Q: How does a nanobody grip a surface that mixes acidic, basic and greasy side chains across helices and loops? Burying a charge costs water, so polar groups need partners while hydrocarbon needs a close fit. The target is a DUF2799 domain-containing protein from Marinobacter.

Target sequence: MQKANTCSKKTLLHRITQAALVGLLCAGFYGCATLSEGECKTADWHEIGRKDGSKGYTRARLHKHYEACSEYNVKPQDDPYYAGRKAGLQQYCTPRKGFDEGREGNRYRSVCPAELEQEFLAAFSKGEMIHEIDMDIDAVERDISRKEQLLSDDDTSSKERLELHGELRGLYDKLRELNRDLFRLERLYLLDL

Starting nanobody: QVQLQESGGGLVQAGGSLRLSCAASGIIGDIIRMAWYRQTPGKQRERIAIINVEGETDYVDSVKGRFTISRDDAKNTMYLQMNSLIPEDTAVYYCNLLLKDGRIYTRFWGRGTQVTVSS

A: Edits to the nanobody can probe that balance. All structures and outcomes here are model predictions, untested by experiment. Numbering runs sequentially along each chain rather than following an antibody scheme, and each mutant is built on and compared with the running best, initially the starting design.

Q: Is the Ile32 to Glu mutant, in CDR1, predicted to bind less well than the running best?

A: Yes, weaker binding is predicted. Ile32 grazes the target's Tyr108 and Ser110, whereas Glu only brushes its Arg107. The binder shifts, gaining contacts elsewhere but losing the salt bridge from its Asp58 to the target's Arg59. A carboxylate may be poorly compensated here.

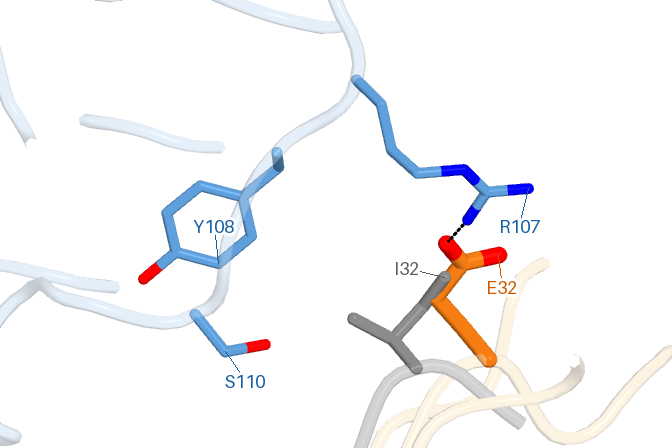
Ile32 to Glu beside the target's Arg107, Tyr108 and Ser110, with the old side chain gray, the new one orange and target residues blue. Dashes in these pictures mark polar contacts in a single prediction; the text counts only contacts that most of the models share.

Q: Does Arg33 to Lys, also in CDR1, reduce predicted affinity?

A: Yes, greatly. Arg33 rests against the target's Ser110 and forms a salt bridge with its Glu117. With Lys, no reliable binding arrangement emerges, so positive charge alone is apparently not enough.

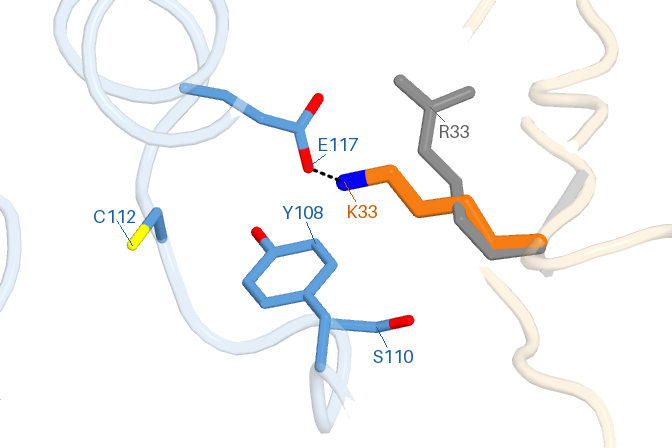
Arg33 to Lys with the target's Tyr108, Ser110, Cys112 and Glu117.

Q: So if I introduce Glu54 to Asp in CDR2, does predicted binding go down?

A: No, it holds about steady. The shorter acid gives up a salt bridge to the target's Arg107, while the binder's Arg47 and Asn52 gain hydrogen bonds to the target's Ser110, perhaps compensating. Glu54 stays.

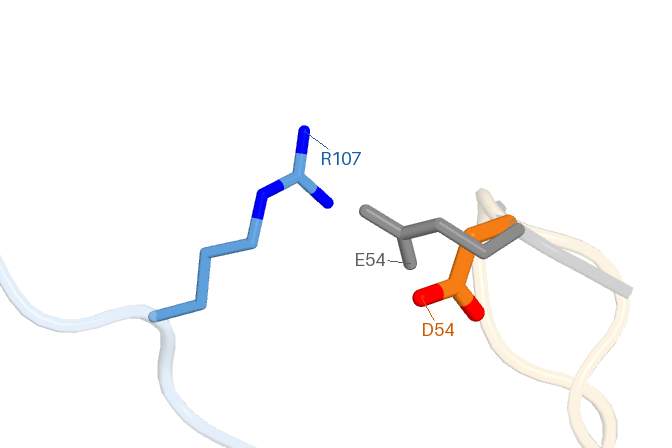
Glu54 to Asp near the target's Arg107, with the old binder laid onto the new pose.

Q: Would Arg33 to Ile help or hurt the modelled interaction?

A: Hurt. Ile still lies against the target's Ser110 but cannot pair with Glu117. The binder shifts, and its framework Arg47 loses its links to the target's Glu117 and Cys112 backbone. A purely nonpolar side chain seems ill suited to this polar spot.

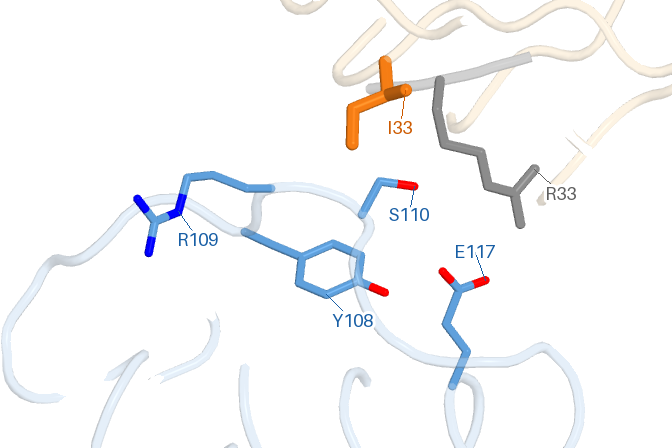
Arg33 to Ile with the target's Tyr108, Arg109, Ser110 and Glu117.

Q: Is weaker binding expected from Glu56 to Thr in CDR2?

A: Yes, it is. Glu56 hydrogen-bonds to and packs against the target's Thr58, while the replacement keeps no lasting contact. Its short, branched side chain may be unable to engage that loop.

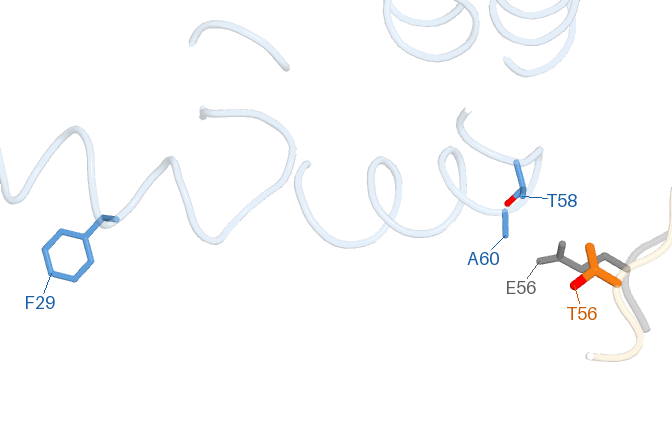
Glu56 to Thr with the target's Phe29, Thr58 and Ala60.

Q: Does combining Ile32 to Ala, Asn52 to Ser and Leu98 to Val reduce predicted affinity?

A: Yes, sharply. Ile32 and Asn52 skim the target loop around Ser110, and Leu98 in CDR3 sits against the target's Tyr108 and Leu121. With all of them shortened, no dependable complex is predicted. Lost packing is plausible, but no single edit can be blamed.

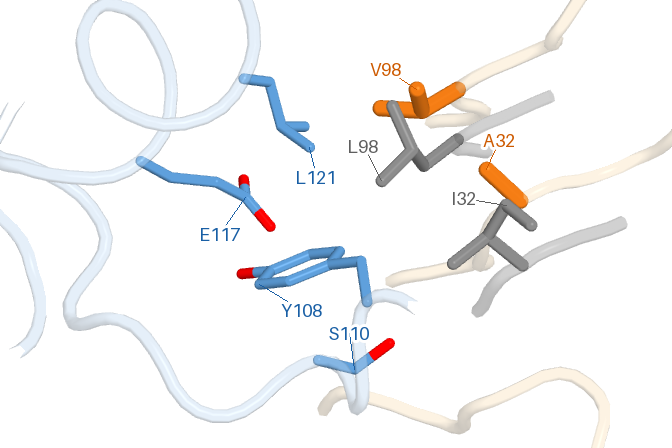
Leu98 to Val and Ile32 to Ala with the target's Tyr108, Ser110, Glu117 and Leu121.

Q: If I introduce Leu98 to Phe alone, does predicted binding go down?

A: Yes, it drops steeply, and the binder finds no convincing placement. The space by the target's Tyr108 and Leu121 accommodates leucine but may not admit a broad, rigid ring.

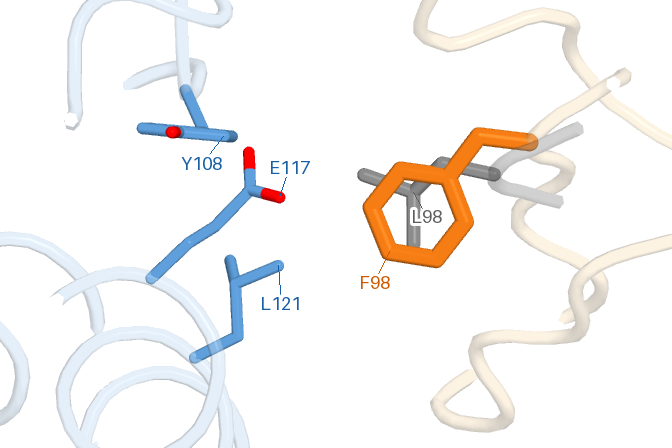
Leu98 to Phe with the target's Tyr108, Glu117 and Leu121.

Q: Is Thr57 to Pro, in CDR2, expected to help or hurt?

A: Hurt. Either residue only grazes the target's Arg59, so the contacts don't explain it. Proline might strain the binder's backbone.

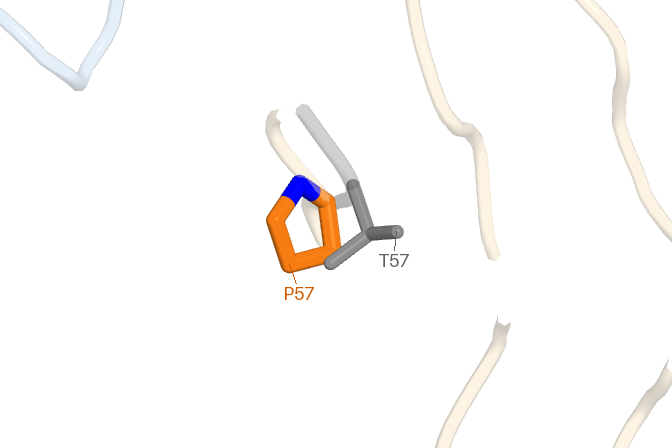
Thr57 to Pro, with no target residue close enough to draw.

Q: Would the Tyr105 to Phe mutant, in CDR3, be expected to bind less well?

A: No; better binding is predicted. Tyr105 lies against the target's Leu121, Phe124 and Ser125 and hydrogen-bonds to its Glu128. Phe keeps only the Leu121 and Phe124 contacts. The ring seems to be what matters, and the hydroxyl may not repay the cost of shedding water. Phe105 enters the running best.

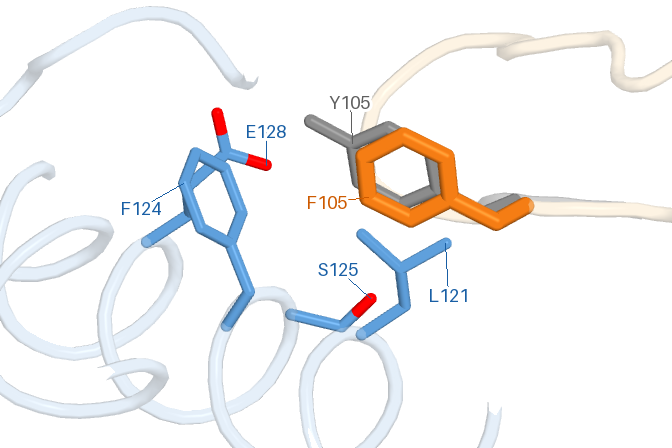
Tyr105 to Phe with the target's Leu121, Phe124, Ser125 and Glu128.

Q: Does Arg33 to Asn reduce predicted affinity?

A: No, it raises it. Asn gives up the salt bridge to the target's Glu117 but stays against Ser110 and adds a hydrogen bond to it. Given the Lys and Ile results, a well-placed polar group appears more useful than charge or greasy bulk, though those mutants lacked Phe105. Asn33 is carried forward.

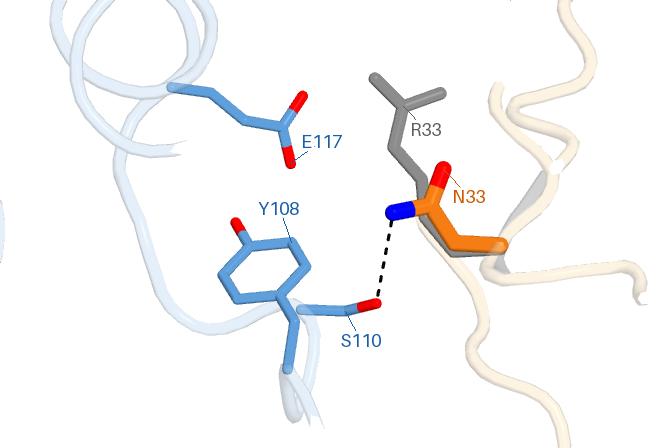
Arg33 to Asn with the target's Tyr108, Ser110 and Glu117.

Q: So if I introduce Ile32 to Val, does predicted binding drop?

A: No, it stays roughly level. In the running best, Ile32 packs against the target's Tyr108, and its backbone hydrogen-bonds to Ser110. Val loses that bond but preserves the packing, which may suffice. Ile32 remains.

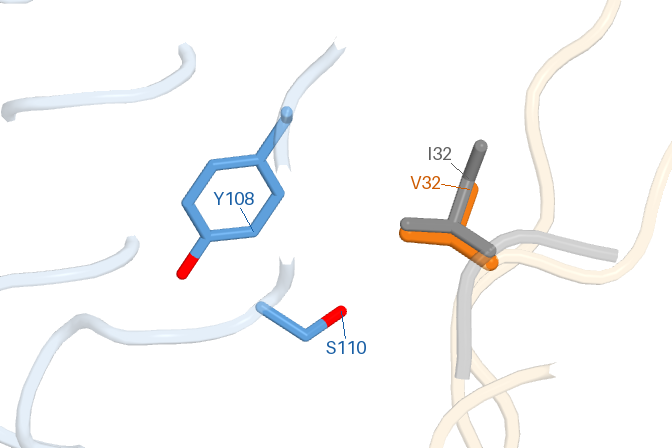
Ile32 to Val with the target's Tyr108 and Ser110.

Q: Would Asn52 to Tyr, Glu56 to Leu and Arg103 to Asn together help or hurt the predicted interaction?

A: Hurt, badly. Tyr52 gains packing and a hydrogen bond at the target's Arg109, but Leu56 abandons the target's Thr58. In CDR3, Asn103 keeps the target's Ser125 and Met129 while losing Glu128 and the Glu132 salt bridge. The binder also shifts, weakening CDR1's contacts with the target's Ser110. The edits' individual effects cannot be separated.

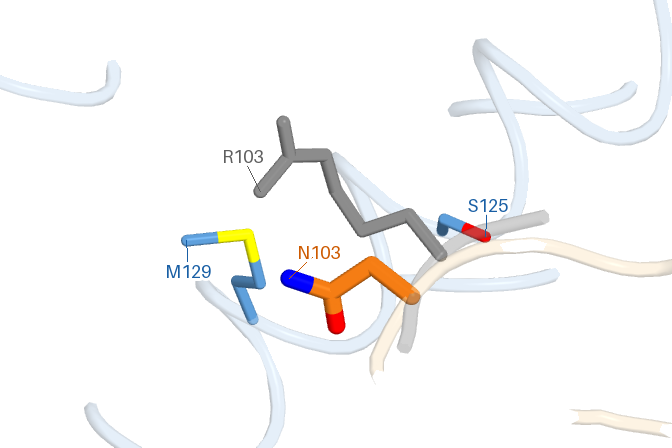
Arg103 to Asn with the target's Ser125 and Met129, the old binder laid onto the new pose.

Q: Is weaker binding predicted with Glu54 to Asp, Asp58 to Gly and Phe105 to Met?

A: Yes, it is predicted to be much weaker, with no credible bound arrangement. Gly cannot pair with the target's Arg59 as Asp58 does, and Met offers no ring to its Leu121 and Phe124. Asp54 was tolerated earlier, so suspicion falls on the other edits, though neither is isolated.

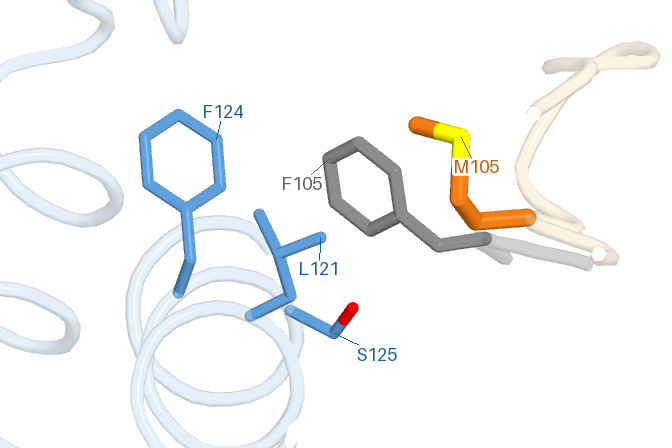
Phe105 to Met with the target's Leu121, Phe124 and Ser125, the mutant laid onto the earlier design's pose.

Q: Does Ile32 to Leu reduce predicted affinity?

A: Yes, it reduces it. Leu keeps the backbone hydrogen bond to the target's Ser110 but loses the Tyr108 packing, and the binder's Arg47 loses its salt bridge to the target's Glu117. Val shows the opposite pattern at position 32, suggesting that packing matters more and that branching near the backbone supplies the right shape.

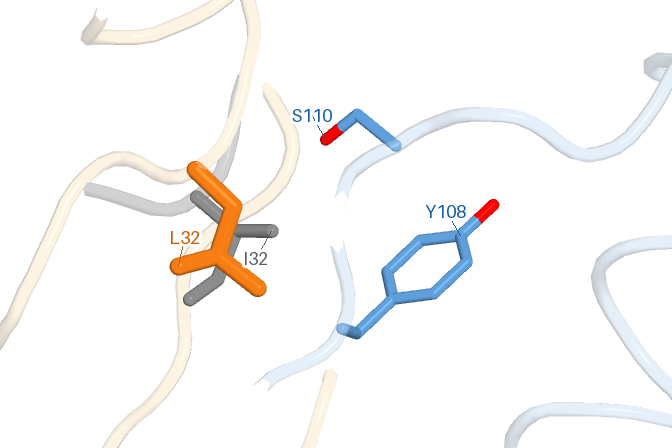
Ile32 to Leu with the target's Tyr108 and Ser110.

Q: If I introduce Ile28 to Thr in CDR1, does predicted binding go down?

A: No, it is about unchanged. Neither residue touches the target consistently, which probably explains the indifference. Ile28 stays.

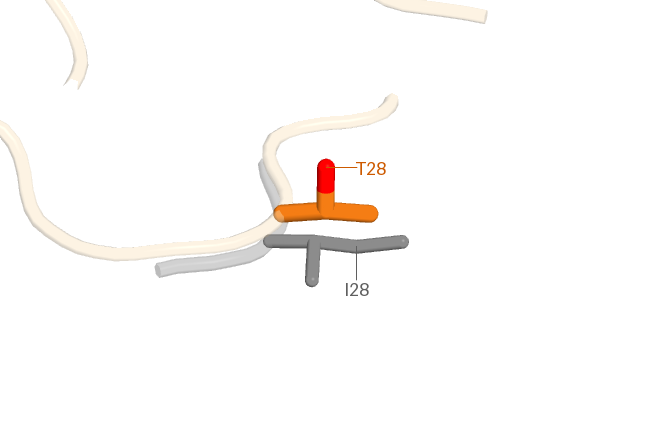
Ile28 to Thr, with no target residue close enough to draw.

Q: Would Arg103 to Tyr help or hurt the modelled interaction?

A: Neither, really. Tyr loses contact with the target's Glu132, salt bridge included, but retains the backbone hydrogen bond to Ser125 and the packing against Glu128 and Met129. Positive charge looks dispensable here. The running best is unchanged.

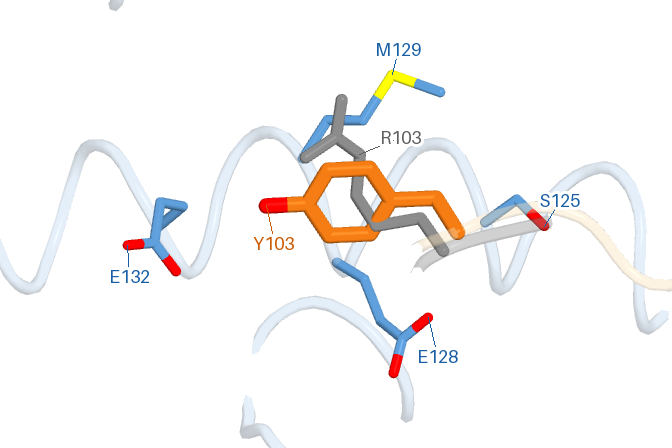
Arg103 to Tyr with the target's Ser125, Glu128, Met129 and Glu132.

Q: Would Leu98 to Met, Lys100 to Arg and Phe105 to Leu, all in CDR3, be expected to weaken binding?

A: Yes, far weaker binding is expected. Met98 packs against the target's Leu121, which Leu98 only brushes in the running best, and Arg100 preserves the salt bridge to its Glu128. But Leu105 loses the target's Phe124, and the backbones of binder residues 32 and 103 lose their hydrogen bonds, despite new salt bridges elsewhere. Removing the ring may contribute, though the combination leaves that uncertain.

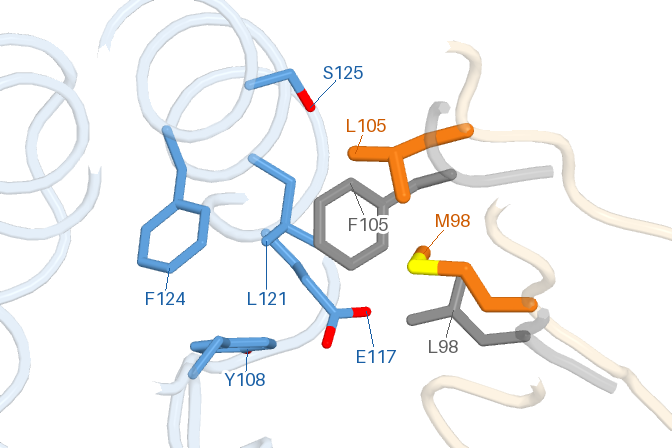
Phe105 to Leu and Leu98 to Met with the target's Tyr108, Glu117, Leu121, Phe124 and Ser125.

Q: Does combining Glu56 to Asp, Arg103 to His and the binder's Arg107 to Tyr reduce predicted affinity?

A: No, it raises it. Asp56 still packs against the target's Thr58, without the hydrogen bond. His103 gives up the salt bridge to the target's Glu132 for a hydrogen bond to Glu128, keeping its packing and its backbone bond to Ser125. Tyr107, in CDR3, replaces a salt bridge to the target's Glu117 with a hydrogen bond and lies against Gln118. Polar rings may suit this acidic helical face, but the credit belongs to the set, which is carried forward.

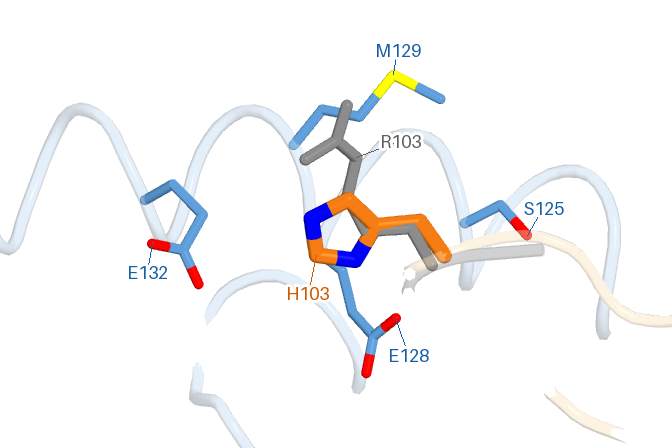
Arg103 to His with the target's Ser125, Glu128, Met129 and Glu132.

Q: Which design comes out best overall?

A: That one, carrying Asn33, Asp56, His103, Phe105 and Tyr107. It is predicted to bind far better than the start, with a confidently modelled interface.

Final nanobody: QVQLQESGGGLVQAGGSLRLSCAASGIIGDIINMAWYRQTPGKQRERIAIINVEGDTDYVDSVKGRFTISRDDAKNTMYLQMNSLIPEDTAVYYCNLLLKDGHIFTYFWGRGTQVTVSS

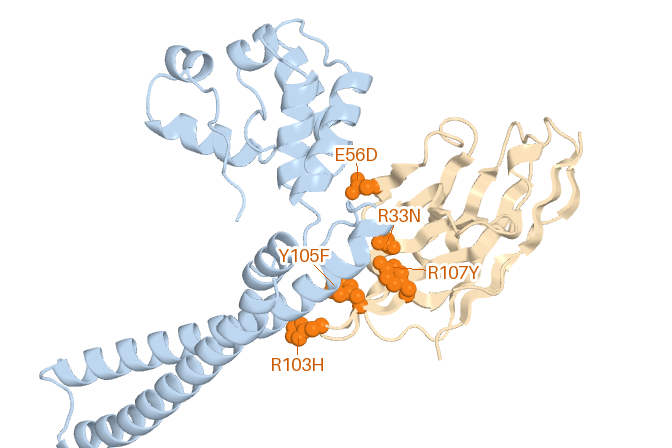
The whole final complex, with the target pale blue, the binder pale orange and side chains that differ from the start as orange spheres.

Q: What does this target want from a binder?

A: Against the target's helical face, the predictions favor Phe105 on Leu121 and Phe124, with Leu98 alongside and Lys100 paired with Glu128. They also favor His103 and Tyr107, rings that both pack and hydrogen-bond, though only as a set with Asp56. Against the target's loops, they favor Ile or Val at binder position 32 for Tyr108, Asn33 for Ser110, and an acid at 56 for Thr58. The binder's Arg47 and Asp58 keep salt bridges to the target's Glu117 and Arg59, although neither is varied alone.

The predictions disfavor Glu or Leu at binder position 32, Lys or Ile at 33, Thr at 56, Pro at 57 and Phe at 98. Combinations that remove the ring at 105 also fare poorly. Overall, they favor close fit and well-placed polar groups over simply matching the target's charges.